A tryptophan on one helix of the Vibrio prepilin peptidase was the most distinctive residue of this site, a broad aromatic ring among histidines, glutamines and arginines. The structures described here were all computed, and every verdict on binding was inferred from them rather than measured.

Target sequence: MKQFGQLSSLLEQLEQEATLLDNQRGEHHQALFDQNLFRCQSKLLTPYTYEAHETLDKILCEQSSGSLSPDQAEFLSEKLLCQISAIKRELATTALRKSESTGKSFSQRNLNELYQSLAQHQQWEQRLKTLVKNKEQEHKLATPRDKSLAAQTLQSAQRRLQRCQHAKIKIEKQISYKERNQ

Starting minibinder, 65 residues: MSAELLLIALSFIAEAFGLGDDDDDDDDDYFDYVKEVQELIDEFFKENGGSEEEKEDMIIRAIFP

Predicted starting complex, target first:
């Protein structure tokens, strides 16, 4: 699948970065992560990247053989996301050197692209507001058995709306800056 | 490939672009990610069919998970 090919390349990049970190930093005094997320216990970061890659390979293998249930797909995919996030957080303590070298491009978007993006985010915001309204109603009408799930779904919709509004505010700030400081 | 797995893969791609609540260094990555998501999901719906509303809902879920 084309989308998972990109993810495999991402994991290979993480493996290379982890190897560089391990060569520079050496072993920690104890294992880097909890056993709940990873089965290995390593004082180096690289073995954890191999395990994340194995999780991806397991998803792909079971998908291709038709043995991947919806519950298993959700479980393994969430596990892989958490694994990648943990590895990236550990790399970020060292990524300060990388951000020094990448500080040369701040914004490449012209005003017309920013106006189009703002309009697009306004449309997405309206759909998310409607989603929140619908989830509020579902929560109010939920049976006692479904009340907790409906509340989680509402909270998720509210966070998604907030993320869209935050992105919209960032675009508005970029537009204001470019209009004033051309 | 199911729509659920596509959304999960796009979430991993978002992590690769460094998308989070961090500052300034994410803005060009965010726009690039948004563009790529729209292209991938558009291609998915061309191959598998579906309504424009379903496509936009998937785009929104991928960008704002």
């Amino acid at each position: 699948m084309k989308q998972f090919g990109q993810l495999s390349s991402l994991l290979e990049q993480l493996e290379q970065e982890a190897t560089l970190l391990d060569n520079q930093r050496g072993e920690h005094h104890q294992a880097l992560f909890d056993q709940n997320l990873f089965r290995c216990q390593s004082k180096l970061l690289t073995p954890y990247t191999y395990e994340a890659h194995e999780t991806l390979d397991k998803i792909l293998c079971e998908q291709s053989s038709g043995s991947l249930s919806p519950d298993q797909a959700e479980f393994l995919s969430e596990k892989l996301l958490c694994q990648i996030s943990a590895i990236k957080r550990e790399l970020a303590t060292t990524a300060l050197r990388k951000s020094e070298s990448t500080g040369k491009s701040f914004s490449q978007r012209n005003l017309n692209e920013l106006y189009q993006s703002l309009a697009q985010h306004q449309q997405w915001e309206q759909r998310l507001k409607t989603l929140v309204k619908n989830k509020e109603q579902e929560h109010k009408l939920a049976t006692p058995r479904d009340k907790s799930l409906a509340a989680q779904t509402l909270q998720s919709a509210q966070r998604r709306l907030q993320r869209c509004q935050h992105a919209k505010i960032k675009i508005e700030k970029q537009i204001s800056y470019k209009e004033r400081n051309q | 490939m199911s729509a659920e797995l596509l959304l999960i893969a796009l979430s991993f791609i978002a992590e690769a672009f460094g998308l989070g609540d961090d500052d300034d260094d994410d803005d060009d990555d965010y726009f690039d990610y948004v563009k790529e998501v729209q292209e991938l999901i558009d291609e998915f719906f061309k191959e598998n069919g579906g309504s424009e509303e379903e496509k936009e809902d998937m785009i929104i879920r991928a960008i704002f998970p």

That tryptophan was target W124. Binder helices 2 and 3 lay against it and the surrounding surface, while helix 1 reached target residues including F4 and L81. Each mutant was made from the best design so far, called the baseline.

The first mutant was L5M+L6R+A16I, all in helix 1. Binder L5 had rested on target F4 and Q63, L6 had met target Q3, and A16 had grazed target K88. The mutant was predicted to bind less strongly, so the baseline stayed. The binder shifted and none of the new residues kept a stable contact, suggesting that lost leucine packing contributed.

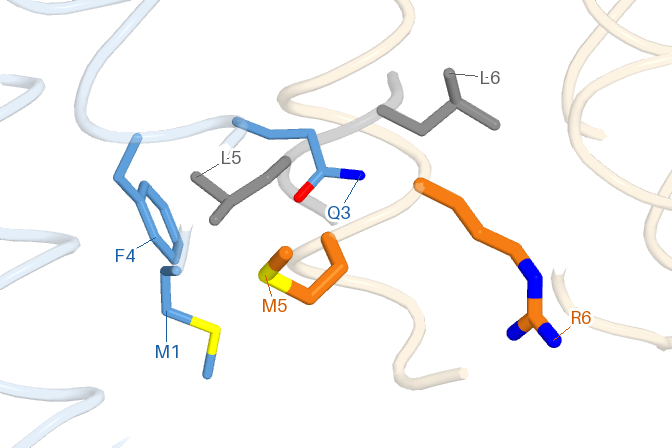
L5M+L6R near target M1, Q3 and F4, with old side chains in gray laid onto the new pose, new ones in orange and target residues in blue. The close-ups each come from a single predicted structure, whose polar contacts are dashed; the discussion ignores those that don't recur across predictions.

L6H+Q38Y replaced the leucine on target Q3 and a glutamine that brushed target Q120 and W124. Judged against the baseline, the modelled hold was far looser. No reliable pose emerged, so contacts could not explain the loss.

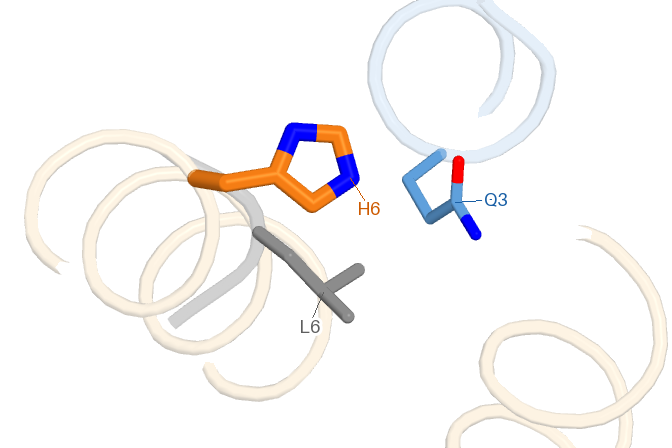
L6H beside target Q3, with the mutant laid onto the earlier pose.

D22E+D32N+E56Q altered three acids. Binder D22 had made a backbone hydrogen bond to target K170, D32 a salt bridge with target R109, and E56 a hydrogen bond to target W124 while lying against it and R127. Predicted affinity improved, and this became the baseline. In a shifted pose, E22 lost its contact, N32 grazed target K104, and Q56 kept the hydrogen bond and the R127 packing. Binder R61 no longer sat near target R160, which may have relieved repulsion, although no single replacement could be credited.

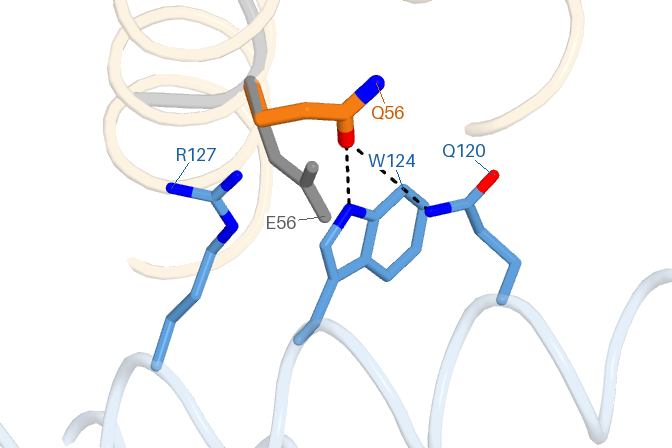
E56Q among target Q120, W124 and R127, with the old binder laid onto the new pose.

V34A+E43V+E47K shortened a valine that leaned on target W124 and replaced glutamates that skimmed target Q6 and, for E47, K2. The mutant showed a computed loss in affinity. The pose moved, A34 and K47 held no contact, and V43 only brushed target Q13. Alanine was probably too short to reach the tryptophan.

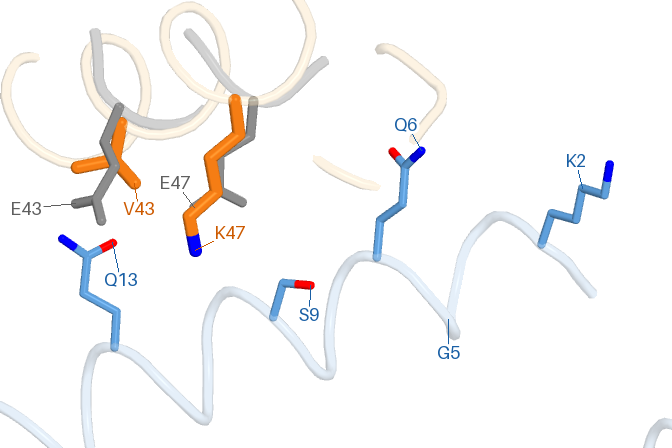
E43V+E47K near target K2, Q6 and Q13.

Y30I+I59L+F64M changed three bulky residues. Binder Y30 had hydrogen-bonded to target H121 and packed against it and A167, I59 had met target W124, and F64 had nestled among target W124, L128, R163 and C164. Binding was predicted to be much weaker. The mutant could not be placed with confidence, so blaming the lost aromatic rings remained a guess.

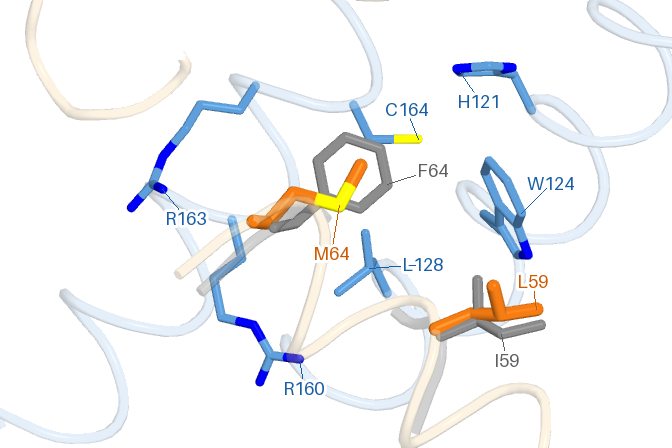
I59L+F64M laid onto the earlier pose, near target W124, L128, R163 and C164.

In F17Y+Q38N, the old phenylalanine had no lasting contact, while the glutamine lay against target W124. The modelled hold was firmer, and both replacements were carried forward. As the binder resettled, Y17 grazed target T102, N38 hydrogen-bonded to target Q120, and E22 met target R163. The shorter amide may have been better placed for a polar partner, though it was not tested alone.

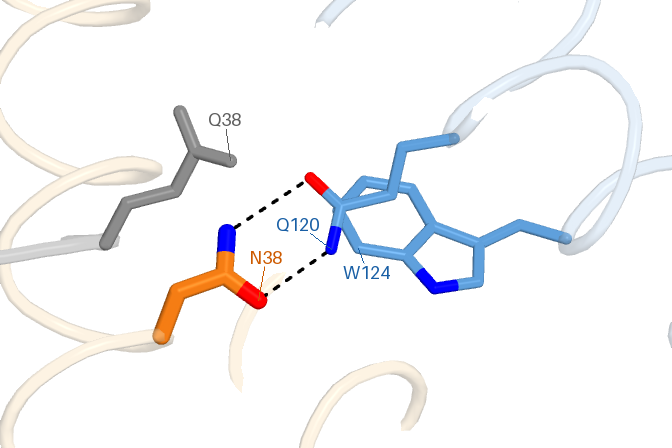
Q38N beside target Q120 and W124.

F12L+L40F+E43R changed positions that by then had no stable contact. Computed affinity declined from the baseline. L12 packed against target L7, L81 and I84, F40 met target Q6, and R43 grazed it. The pose shifted and binder E22 left target R163, but the contacts gave no clear explanation: added packing did not guarantee a better design.

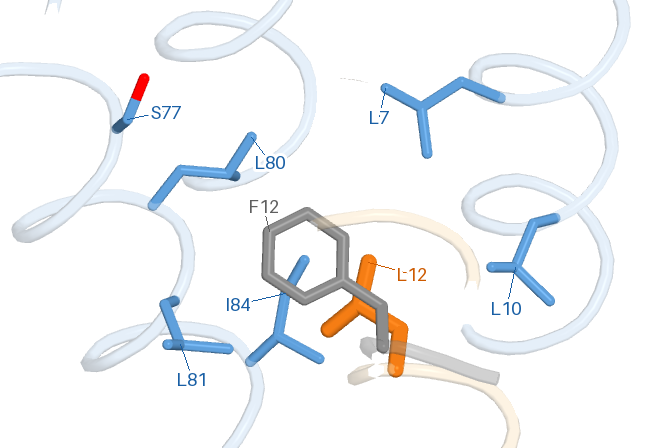
F12L among target L7, L81 and I84.

E15Y+Y30Q+E53W replaced an unengaged glutamate, the tyrosine on target H121 and A167, and a glutamate salt-bridged to target R127. A large loss in affinity was predicted. In the altered pose, Y15 reached target L14, E17 and K88, but Q30 held nothing, and W53 lay on target R127 with no charge to pair with it. The gains on helix 1 apparently could not repay the lost ring and salt bridge.

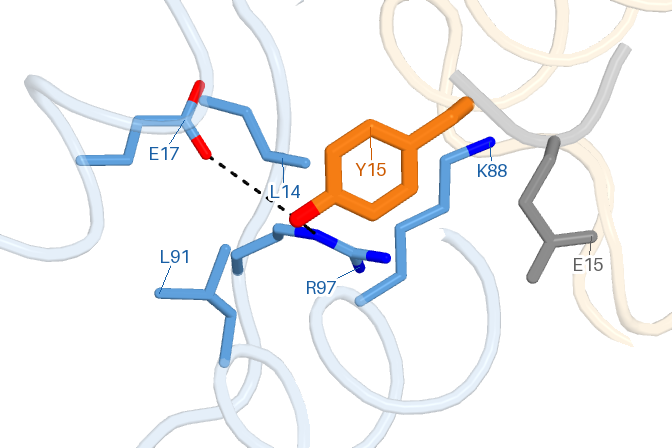
E15Y near target L14, E17 and K88.

Next came A16Q+D28N+I60Q. Binder A16 had no regular partner, D28 engaged target S105, the F106 backbone and the charge of R109, and I60 covered target W124, R127 and L128. The mutant was expected to bind far less strongly. The binder moved, Q16 grazed target L10, N28 only brushed target F106, and Q60 lost target R127. Both the broken salt bridge and a polar amide in a hydrophobic patch were plausible costs.

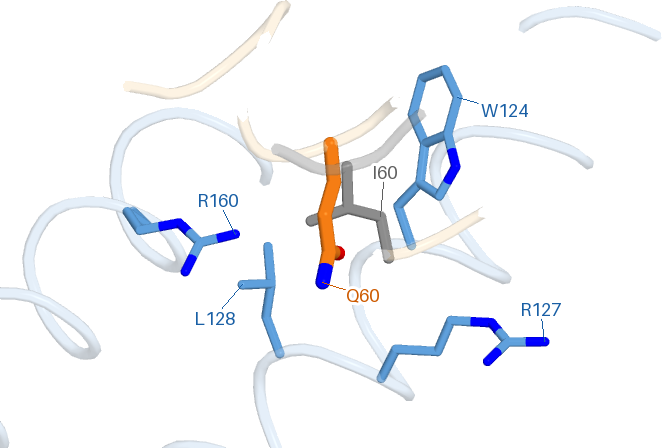
I60Q beside target W124, R127 and L128.

S11A+E53L+I60V changed a serine without a steady partner, the glutamate paired with target R127, and that same isoleucine. Against the baseline, the predicted hold was looser. A11 reached target L81, but L53 offered target R127 only a backbone hydrogen bond, and V60 touched just target W124 and L128. Losing both charge pairing and packing at the arginine probably outweighed the new helix 1 contacts.

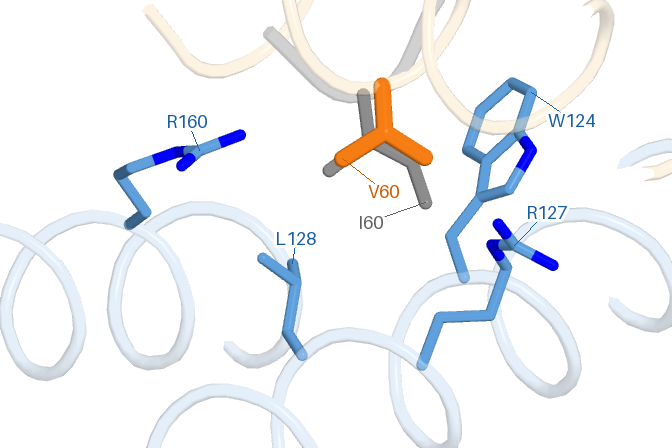
I60V with target W124, R127 and L128.

L5F+I13L+L40I exchanged hydrophobic residues that had no persistent contact with the target. Predicted affinity rose, making this the new baseline. The new side chains had no persistent contact either, so the interface did not explain the gain. Better packing within the binder was one possibility.

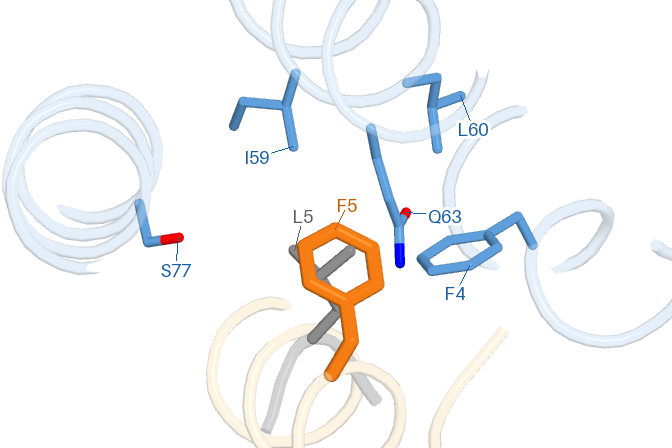
L5F with target F4, Q63 and S77.

In S2N+F12Y+D25E, only the old aspartate had touched the target, lightly, at K170. The computed affinity was about level with the baseline, which was retained. N2 and Y12 stayed unengaged, and E25 formed a salt bridge with target R163. The shifted pose cost binder E22 and P65 their backbone hydrogen bonds, perhaps cancelling that gain.

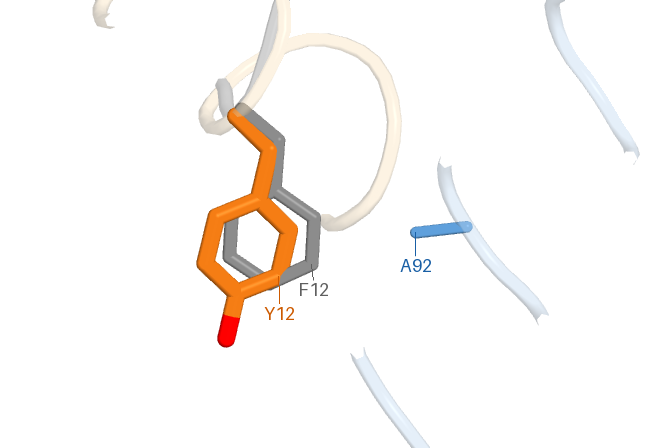
F12Y and target A92, with the old binder laid onto the new pose.

F5Q+N32D+Q56M followed. Binder F5 had no steady partner, N32 lay on target G103 and hydrogen-bonded to the K104 backbone, and Q56 hydrogen-bonded to target W124 while resting on R127. Weaker binding was predicted. In a changed pose, Q5 and D32 held nothing, and M56 packed against target Q123, W124 and R127 without the hydrogen bond. The lost amide bonds may have mattered, as may the return of binder R61 toward target R160.

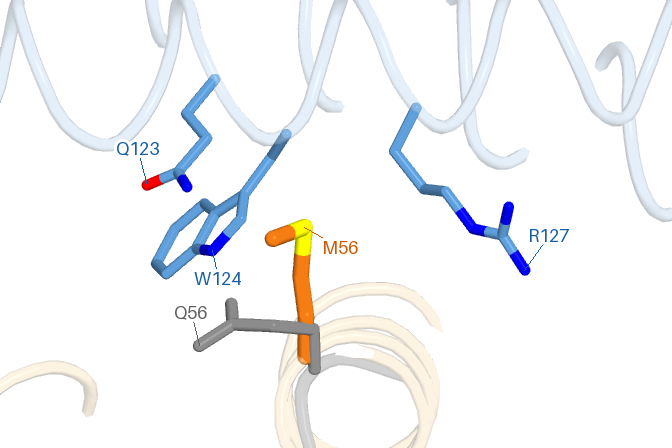
Q56M among target Q123, W124 and R127.

F5W+E47K+F64L replaced two unengaged residues and the phenylalanine lying against target W124, R163 and C164. The modelled hold loosened. W5 reached target K88, K47 stayed free, and L64 kept target R163 and C164 but lost W124, as did binder V34. Leucine seemed too small to span the surface that the ring had covered.

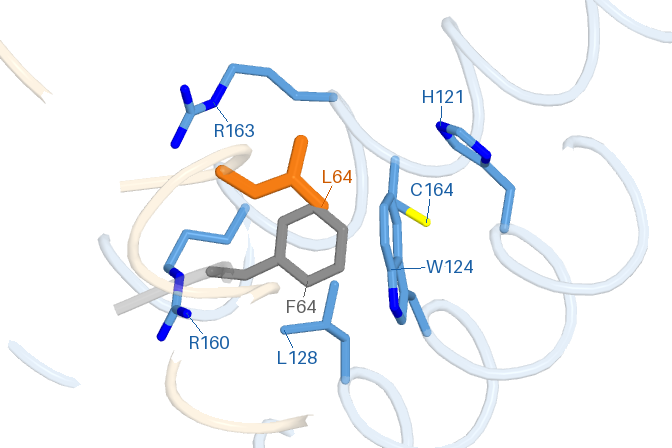
F64L near target W124, R160, R163 and C164.

S2R+Y30N changed a free serine and the tyrosine on target H121 and A167. Predicted affinity fell steeply. R2 grazed target Q63, N30 had no stable contact, and the binder shifted, separating its N38 from target Q120. Like glutamine earlier, asparagine apparently could not supply the tyrosine's combination of reach, flat surface and hydrogen bonding.

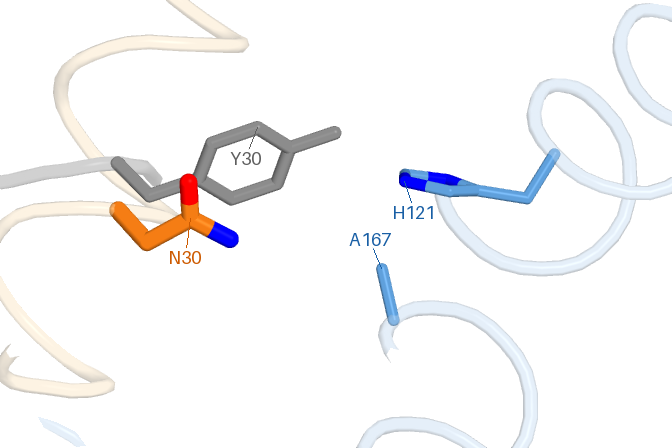
Y30N with target H121 and A167.

L13I+Q56R restored isoleucine at a position without target contacts and replaced the glutamine on target W124 and R127. The mutant showed a large computed loss in affinity. I13 remained unengaged, while R56 lost the hydrogen bond and placed its positive charge near target R127. Repulsion was a likely cause, although reversing part of an earlier gain at position 13 could also have contributed.

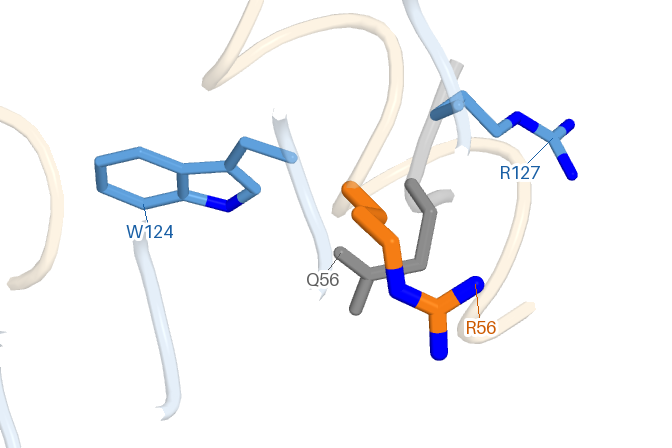
Q56R beside target W124 and R127.

Y30L+F31L+Q56T replaced the tyrosine on target H121 and A167, the phenylalanine on target R109, and the glutamine on target W124 and R127. It was predicted to bind much less strongly. There was no trustworthy pose to inspect, but the result matched the other mutants lacking binder Y30.

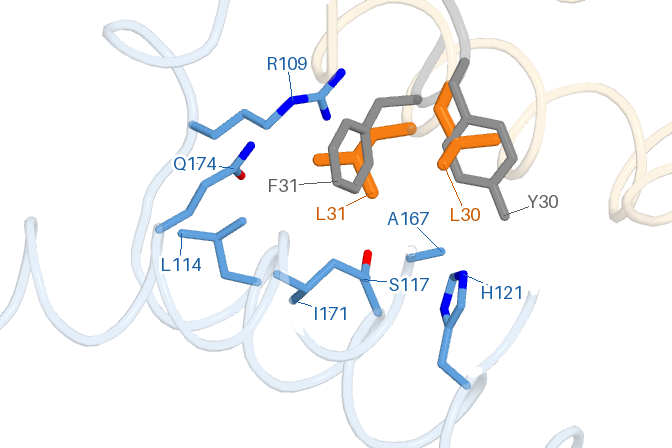
Y30L+F31L with target R109, H121 and A167.

In L13F+Y17F+D27P, binder L13 and Y17 had no lasting contacts, whereas D27 formed a salt bridge with target K170 and a hydrogen bond to target Q174. The modelled hold was far looser than the baseline's. F13 brushed target L10, F17 stayed free, and P27 only skimmed target R109 and Q174. Losing the carboxylate's interactions was a likely cost, and proline may also have altered the start of helix 2.

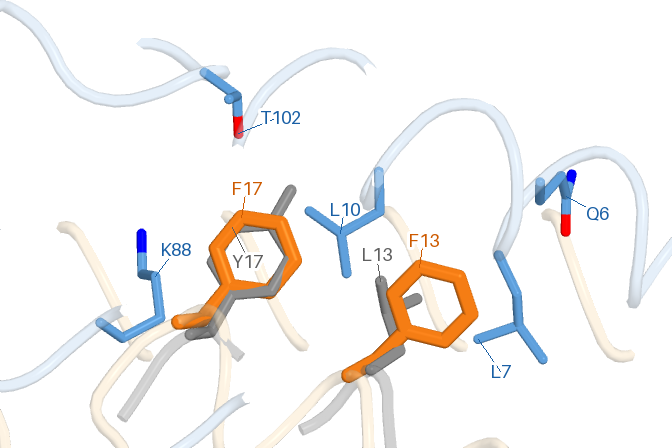
L13F+Y17F with target L10, K88 and T102.

The best design overall carried L5F+I13L+F17Y+D22E+D32N+Q38N+L40I+E56Q. Its interface was modelled with confidence, and it was predicted to bind far better than the starting design.

Final sequence: MSAEFLLIALSFLAEAYGLGDEDDDDDDDYFNYVKEVNEIIDEFFKENGGSEEEKQDMIIRAIFP

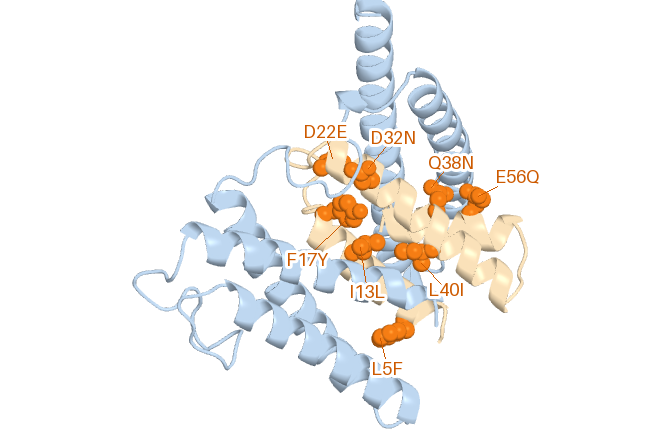
The whole final complex, with the target in pale blue, the binder in pale orange and side chains that differ from the start as orange spheres.

Taken together, the predictions favored a binder that surrounded target W124 with hydrophobic side chains: V34, I59, I60, I63 and an aromatic F64. They also favored tyrosine at binder position 30, against target H121 and A167. Every mutant lacking it fared far worse, though each carried other replacements too.

Around this core, the predictions favored acids facing the target's basic residues, with binder D27 at target K170, D28 at target R109 and E53 at target R127. Neutral amides suited the hydrogen-bonding positions, with binder N32 at the target K104 backbone, N38 at target Q120 and Q56 at target W124. The changes to avoid appeared to be smaller or polar side chains in the hydrophobic cluster, a positive charge beside target R127, and giving up core contacts for new ones on helix 1.